Researcher: The target is a DUF4625 domain-containing protein from Chitinophagaceae, and the binder is an 81-residue minibinder.
Target sequence: MKCILTIASLLFLAACSKHSGDVAPTETPSATLTVLAPTTGATYRNGDTVWIKATAIAPANIHGYEVSINPAGDSTKLFSAHVHDHNDTLQINQYWVNDRTGVSNLEARILLTLDHEGHTLERVVPIGTR
Starting binder sequence: MTDEERAEKNYQQYLRAKREGNEEMAQQAFIQAMSFADEADAFFFDAVKENGRLMFYDEEDDEYYSFSEAEQEFERRQRAQ

A model of the two together, with the target as the first chain:
Amino acid sequence: MKCILTIASLLFLAACSKHSGDVAPTETPSATLTVLAPTTGATYRNGDTVWIKATAIAPANIHGYEVSINPAGDSTKLFSAHVHDHNDTLQINQYWVNDRTGVSNLEARILLTLDHEGHTLERVVPIGTR
Amino acid sequence: MTDEERAEKNYQQYLRAKREGNEEMAQQAFIQAMSFADEADAFFFDAVKENGRLMFYDEEDDEYYSFSEAEQEFERRQRAQ
């Protein structure tokens, strides 16, 4: 049975499937996801605001997005926000207030759901805490 | 951190943004709170954006709320617990 994907089920499956680079991304040829923040390798102190900002453009309506942060090598989400955003151009703005102390390696993730057939586009940005 | 502690953290971020008059950050924190809410608890909302308009959908009631309406309804449901 194809995962073609009621939005809620797909989002849960994507979150649970550990998209930390172990699964080849599903893409359509024309979709573009540009990450404006955070910058790769940026570091944050306890209490800093971590903005996640991106722009997505596709030839057909995108069905939504999920933004999350997880520790590197760990699928546990420290932060997650999802929006059923139906447009061919999306502006993504979310923030997480860093509540970790000490040095750690994190990943900021932006996952687009491109259609009802389970096609997705994902960007992963490594960041850290100090 | 438990899911309950994360939900409380998101709600405190929301309250802070409201006190500061930062509606954009308040909306983002509210979306975050809704994204952690679901273990089968039907009184939370799905964030839906259509034609650039952000709404909050309650599947159980089949109701769409503006942000301000969703804020009021969420507070009402929290007090009724």
Every structure and every binding outcome we discuss is computed by a structure prediction model; none has been measured in an assay.

Researcher: Trial 1 makes two neighbouring swaps on the binder's first strand, V48L + K49Q. Characterise their effect on binding to the target.

Modeller: Binding is predicted to suffer badly, so neither swap is kept. Leu48 still rests on the target's His84, as Val48 does. Lys49 pairs backbone to backbone with the target's His84 and His86 and lies against Asp85; Gln49 keeps His84 and Asp85 but loses His86. Glu50 of the binder also loses its packing on His86. One possible reason is that neutral Gln49 gives up the attraction between Lys49 and the acidic Asp85.

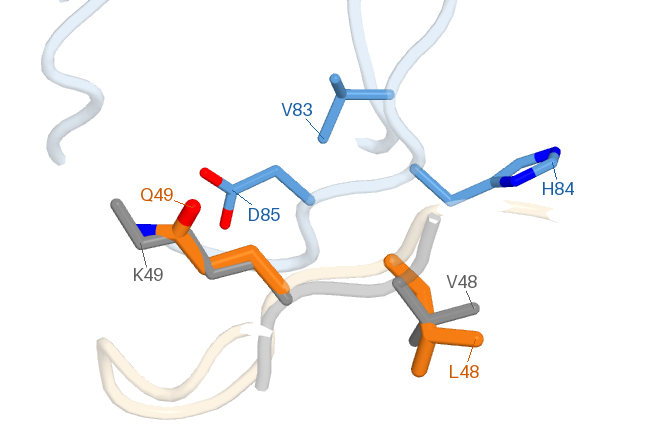
V48L + K49Q beside the target's Val83, His84 and Asp85, with old side chains gray, new ones orange and target residues blue. Here and below, any dashes link polar atoms that lie close in one sampled model; a bond that most other predictions lack is treated as absent in the text.

Researcher: Trial 2 pairs K9Q on helix 1 with K49S on strand 1. In short, what is the expected effect on binding?

Modeller: It is expected to diminish binding severely, and the parent sequence stays as it is. Lys9 forms a salt bridge with the target's Asp99, and Lys49 sits by Asp85. The variant has no reliably predicted placement on the target, so there are no new contacts to read. Both swaps remove a positive charge near an acidic target residue, which plausibly hurts, but the trial cannot say which matters more.

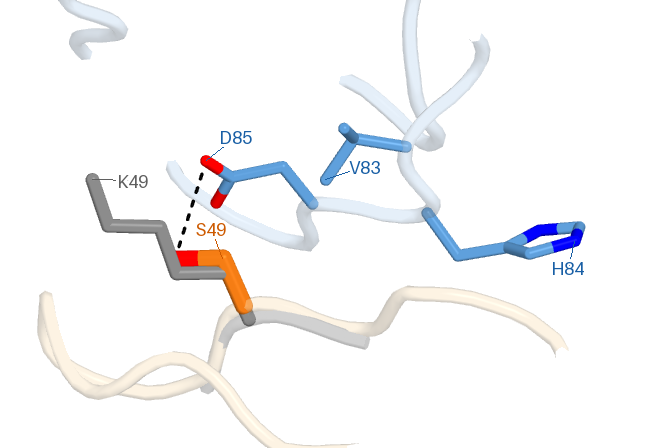
K49S, shown with the target's Val83, His84 and Asp85.

Researcher: Trial 3 is S35T + K49I, on helix 2 and strand 1. Estimate whether it improves, impairs or maintains binding.

Modeller: It likely improves binding, and by a large margin, so both swaps join the parent sequence. Thr35 keeps the side-chain hydrogen bond to the backbone of the target's His82 and adds packing on Ser80, though it loses a second bond to His82 itself. Ile49 keeps the backbone pairing with His84 and now also packs on Val83. The contacts to His86 disappear. My inference is that a greasy side chain suits Val83 better than lysine does, but the two swaps are not separated.

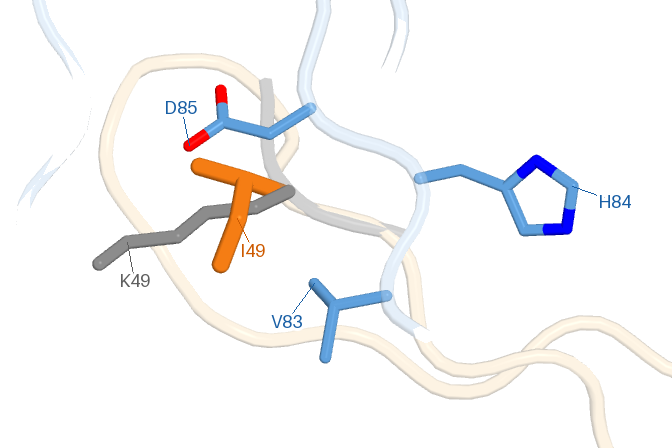
K49I, shown with the target's Val83, His84 and Asp85.

Researcher: Trial 4 stays on strand 1 with D46E + I49F. Does the binder attach to the target better than before?

Modeller: No, it is predicted to attach less well, and the parent sequence is unchanged. Asp46 hydrogen-bonds to the target's His84 and packs on it, while Glu46 only grazes that residue. Phe49 keeps the backbone pairing with His84 and the contact with Asp85 but loses Val83. The bulkier ring may fit this spot less well than isoleucine, though the weakened Asp46 contact could matter as much.

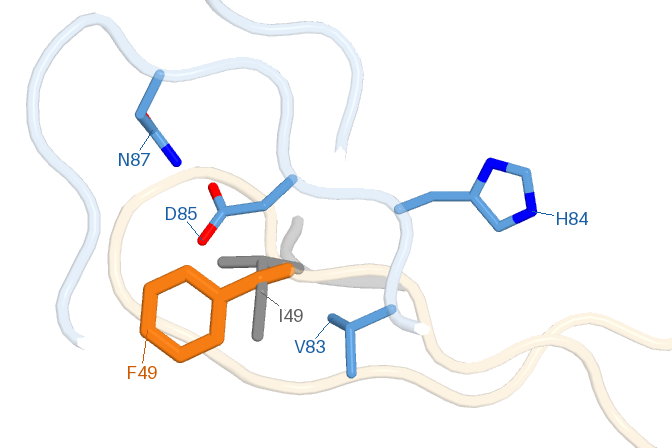
I49F, shown with the target's Val83, His84, Asp85 and Asn87.

Researcher: Trial 5 combines R6G on helix 1 with A29D on helix 2. Characterise the effect on binding.

Modeller: Binding is predicted to be essentially unaltered, and the swaps are not carried forward. Arg6 packs on the target's Leu78 and hydrogen-bonds to the backbone of Lys77 and Leu78; Gly6, with no side chain, has no lasting contact. Asp29 gains a hydrogen bond to the target's Tyr95, which Ala29 merely brushes. Elsewhere, Met25 loses its backbone bond to Tyr95 and Lys9 its packing on Asp99. Gains and losses may roughly cancel.

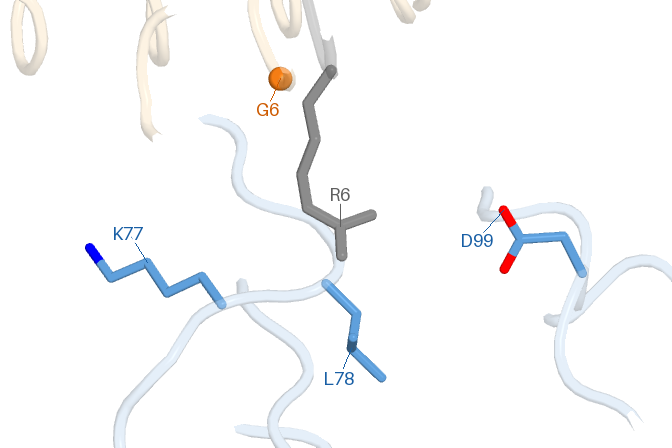
R6G, shown with the target's Lys77, Leu78 and Asp99.

Researcher: Trial 6 is R6A + A47N, on helix 1 and strand 1. What is the expected effect on binding?

Modeller: It is expected to diminish binding greatly, so the parent sequence stands. Ala6 loses Arg6's contacts with Lys77 and Leu78. Asn47 keeps Ala47's packing on the target's Val83 and backbone pairing with His84, and even adds a side-chain bond to the backbone of His82. Yet the whole pose shifts, and Ile31 loses Val83. A polar asparagine beside greasy Val83 may be a poor match, but the shared trial leaves that open.

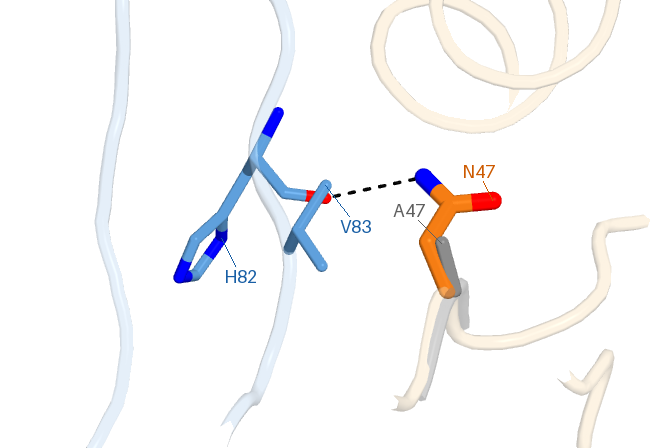
A47N, shown with the target's His82 and Val83.

Researcher: Trial 7 puts two swaps on helix 2, I31K + F36L. Does it improve, impair or maintain binding?

Modeller: It likely impairs binding, and heavily; neither swap is kept. In the parent sequence, Ile31 packs on the target's Ala81 and Val83, and Phe36 on Phe79 and Ser80. With both changed, the model settles on no trustworthy pose. A charged lysine is an unlikely partner for Ala81 and Val83, and leucine lacks the aromatic ring that faces Phe79. Either could be responsible.

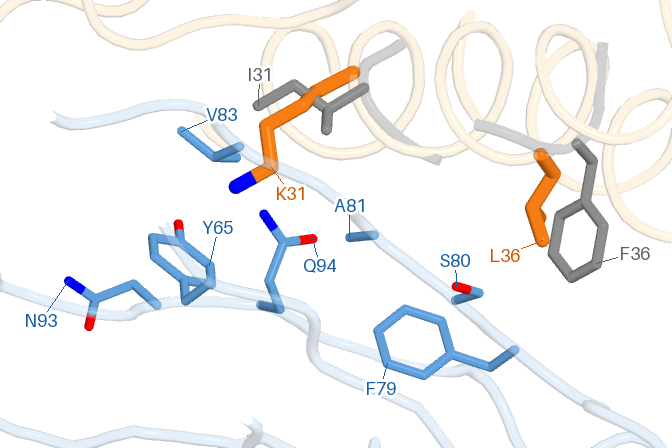
I31K + F36L laid onto the earlier design's pose, near target residues including Phe79, Ala81 and Val83.

Researcher: Trial 8 tries M25E on helix 2 together with I49F on strand 1. Does the binder attach better than before?

Modeller: No, it is predicted to attach far less well, and the parent sequence remains. Met25 packs on the target's Trp51 and Tyr95 and makes a backbone hydrogen bond to Tyr95; Glu25 keeps only the packing on Tyr95. Phe49 retains all of Ile49's contacts here, though the pose shifts. Trading a greasy side chain for a charged one beside Trp51 looks the likelier problem, but I49F is not cleared.

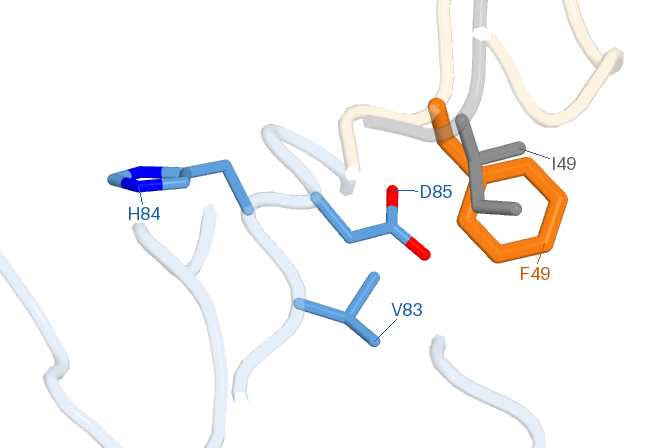
I49F with the old binder laid onto the new pose, near the target's Val83, His84 and Asp85.

Researcher: Trial 9 changes two helix 1 residues, R6L + Q13M. Characterise the effect on binding.

Modeller: Binding is predicted to suffer, and both swaps are dropped. Leu6 only skims the target's Lys77 and Leu78, without Arg6's hydrogen bonds to their backbone. Met13 likewise makes slight contact with Val97, where Gln13 packs properly. Leucine cannot replace arginine's polar contacts, which may contribute, but the result belongs to the pair.

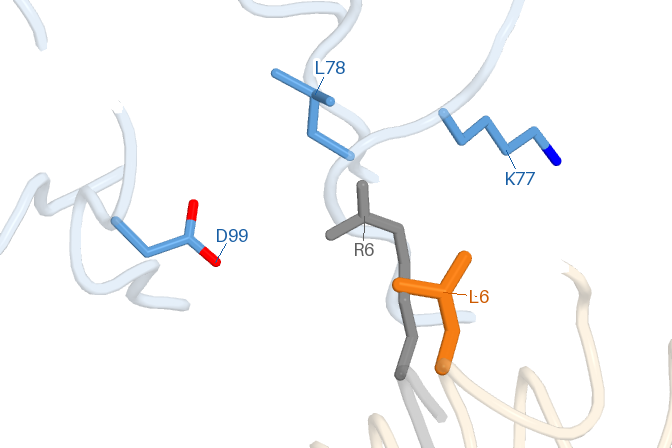
R6L, shown with the target's Lys77, Leu78 and Asp99.

Researcher: Trial 10 is M25R + Q28L, both on helix 2. What is the expected effect on binding?

Modeller: It is expected to have almost no effect, so the parent sequence does not change. Arg25 keeps the backbone bond and packing to the target's Tyr95 and gains a hydrogen bond to Thr49, but leaves Trp51. Leu28 packs on Trp51 as well as Gln94 and Tyr95, while giving up Gln28's hydrogen bonds to Asn93 and Gln94. Leu28 may make up for the greasy contact Met25 provided.

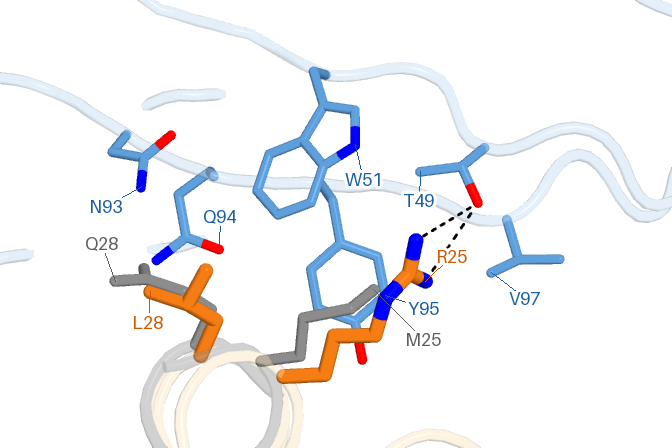
M25R + Q28L, shown near target residues including Thr49, Trp51, Gln94 and Tyr95.

Researcher: Trial 11 takes Q13S on helix 1 with A47K on strand 1. Estimate whether binding improves, worsens or holds.

Modeller: It likely worsens, by a wide margin, and the swaps go no further. Gln13 packs on the target's Val97, and Ala47 sits on Val83 while pairing with His84 through its backbone. The variant yields no dependable pose. A long, charged lysine in place of small Ala47 seems hard to accommodate against Val83, although Q13S could also contribute.

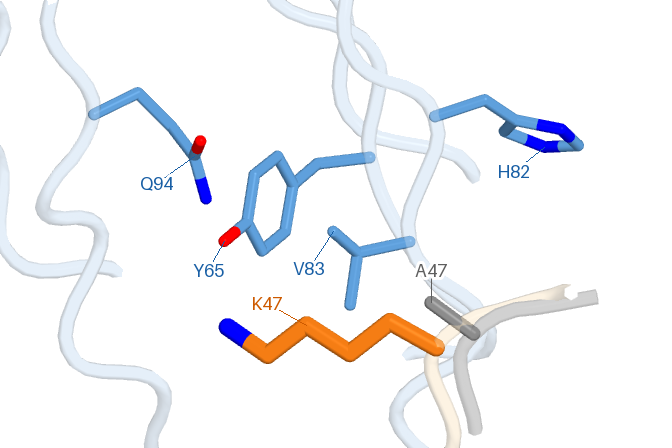
A47K, shown with the target's Tyr65, His82, Val83 and Gln94.

Researcher: Trial 12 makes three swaps, K9R + E39Y + Q72R, on helices 1, 2 and 3. Does the binder attach better than before?

Modeller: Yes, it is predicted to attach better, and all three swaps enter the parent sequence. Arg9 keeps Lys9's packing and salt bridge with the target's Asp99. Glu39 has no steady contact, whereas Tyr39 hydrogen-bonds to Glu66, Lys77 and Ser80 and packs on the latter two. Residue 72 touches nothing on the target either way. The new contacts make Tyr39 the natural candidate for the gain, but no trial isolates it.

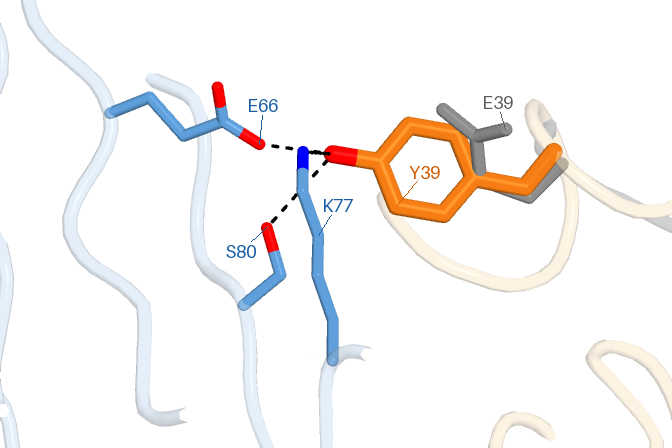
E39Y, shown with the target's Glu66, Lys77 and Ser80.

Researcher: Trial 13 sets Q13L on helix 1 beside Q28L on helix 2. Characterise the effect on binding.

Modeller: Binding is predicted to suffer, and the parent sequence holds. Leu13 still packs on the target's Val97. Leu28 adds Trp51 and Asn93 to its packing but loses the side-chain bond to Asn93's backbone, and the binder's Gln32 loses its bond to Gln94. With gains and losses mixed, the contacts do not settle the cause.

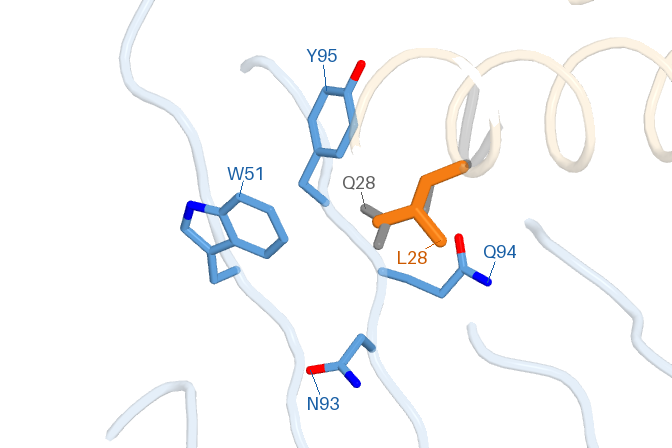
Q28L, shown with the target's Trp51, Asn93, Gln94 and Tyr95.

Researcher: Trial 14 is Q32N + F36L, again on helix 2. What is the expected effect on binding?

Modeller: It is expected to diminish binding sharply, so nothing is carried over. Gln32 packs on the target's Phe79 and hydrogen-bonds to Gln94 and the backbone of Tyr95; Phe36 packs on Lys77, Phe79 and Ser80. The variant cannot be placed with confidence. Asparagine is shorter than glutamine and may not span the same contacts, and leucine again removes an aromatic ring near Phe79.

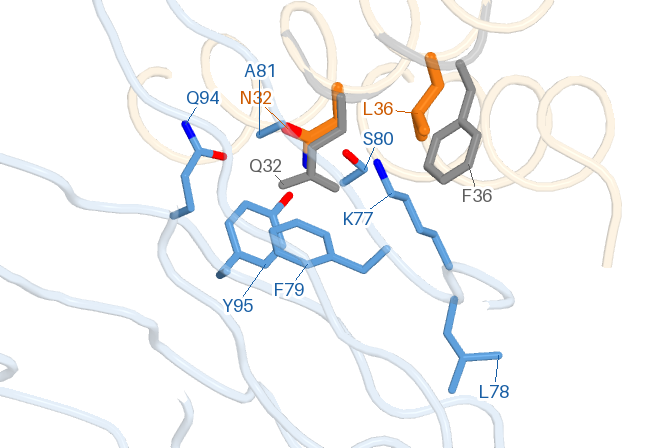
Q32N + F36L laid onto the earlier design's pose, near target residues including Lys77, Phe79, Gln94 and Tyr95.

Researcher: Trial 15 joins Q13L on helix 1 to A33T + M34A on helix 2. Does this improve, impair or maintain binding?

Modeller: It likely impairs binding, and strongly; all three swaps are discarded. Residues 33 and 34 have no steady target contact before or after, and Leu13 loses Gln13's packing on Val97. The pose moves, costing Arg6 its packing on the target's Leu78, Arg9 its packing on Asp99 and Met25 its packing on Trp51. The contacts show the damage without revealing which swap starts it.

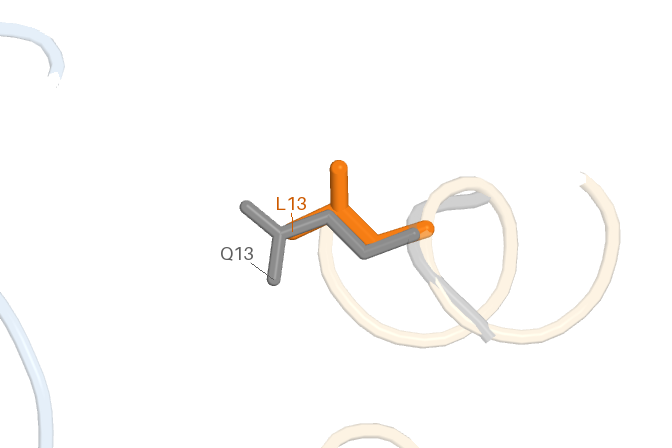
Q13L with the old binder laid onto the new pose, where no target residue is close enough to be drawn.

Researcher: Trial 16 repeats Q13L + Q28L and adds R79P on helix 3. Does the binder attach better than before?

Modeller: No, it is predicted to attach much less well, and the parent sequence stays. Leu13 and Leu28 make the same contacts as in trial 13, and residue 79 touches nothing on the target. Since trial 13 shows a smaller loss from the same parent sequence, the extra harm points to R79P. Proline tends to disrupt helices, so the damage may lie in the binder's own fold.

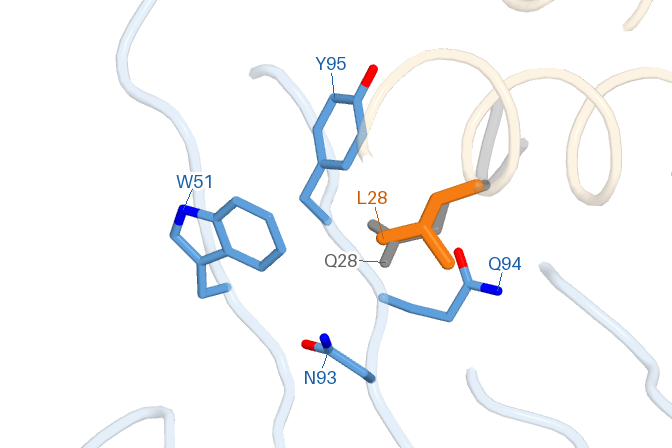
Q28L, shown with the target's Trp51, Asn93, Gln94 and Tyr95.

Researcher: Trial 17 swaps in two glutamines, Y39Q on helix 2 and D46Q on strand 1. Characterise the effect on binding.

Modeller: Binding is predicted to suffer badly, so Tyr39 and Asp46 remain. Gln39 just brushes the target's Glu66, Lys77 and Ser80, where Tyr39 both packs and hydrogen-bonds. Gln46 loses Asp46's firm contact with His84, and Phe36 no longer packs on Lys77. Glutamine lacks tyrosine's ring and aspartate's charge; either loss could weigh here.

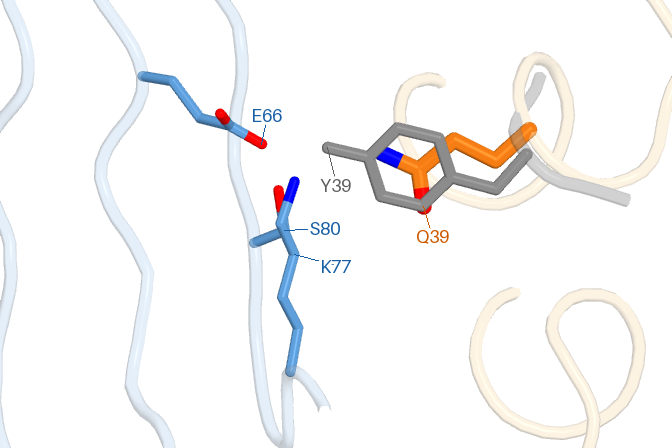
Y39Q, shown with the target's Glu66, Lys77 and Ser80.

Researcher: Trial 18 couples Q28L on helix 2 with F44K in a loop. What is the expected effect on binding?

Modeller: It is expected to enhance binding, and both swaps join the parent sequence. Leu28 packs on the target's Trp51, Asn93, Gln94 and Tyr95, giving up the hydrogen bond to Asn93's backbone. Other contacts are lost: Gln13 with Val97, Gln32 with Gln94, and Asp46's packing on His84. Residue 44 has no steady contact before or after. Leucine's greasy fit against Trp51 may help, but the contacts do not explain what F44K contributes.

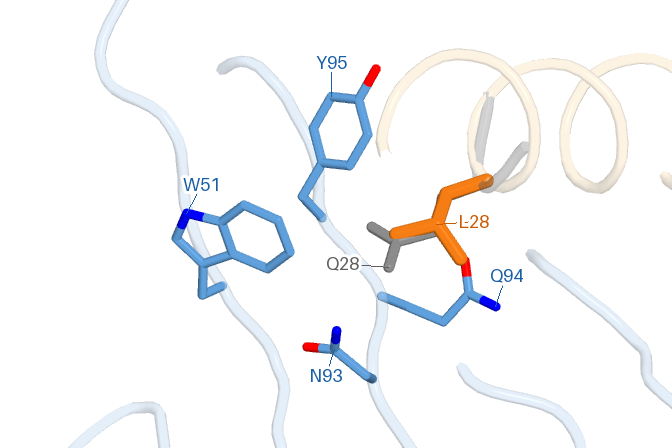
Q28L, shown with the target's Trp51, Asn93, Gln94 and Tyr95.

Researcher: Which sequence is the overall best?

Modeller: The one from trial 18, carrying K9R + Q28L + S35T + E39Y + F44K + K49I + Q72R. It is predicted to bind far better than the starting design.
Final binder sequence: MTDEERAERNYQQYLRAKREGNEEMAQLAFIQAMTFADYADAFKFDAVIENGRLMFYDEEDDEYYSFSEAEREFERRQRAQ

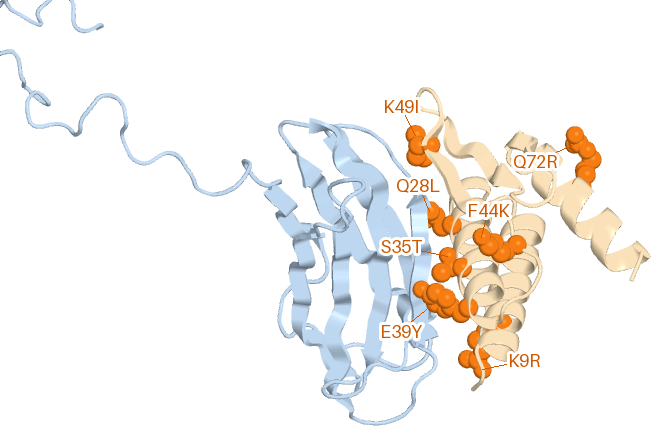
The whole final complex, with the target pale blue, the binder pale orange and the side chains that differ from the start as orange spheres.

Researcher: So what does this target want from a binder?

Modeller: The predictions favor three regions working together. On helix 2, they favor greasy or aromatic side chains: Met25 and Leu28 by the target's Trp51 and Tyr95, Ile31 by Ala81 and Val83, and Phe36 by Phe79. Polar groups belong among them: Gln32 bonding to Tyr95's backbone, Thr35 to His82's backbone, and Tyr39 reaching Glu66, Lys77 and Ser80. Leu28 is not a gain in every context, since it also appears in neutral and losing trials.

On strand 1, the predictions favor small Ala47 and greasy Ile49, both pairing through their backbones with the target's His84. On helix 1, they favor a positive charge at residue 9, facing Asp99, and keeping Gln13, as every trial that changes it loses. Arg6 makes good contacts, yet trial 5 suggests its loss can be tolerated.

What to avoid, on these predictions: asparagine or lysine at 47, glutamine or serine at 49, leucine at 36, lysine at 31, glutamate at 25, and proline at 79. Phenylalanine at 49 also looks unpromising. Apart from the proline, where two trials can be compared, these cautions come from swaps made together, so each remains a strong suspicion, not an isolated effect.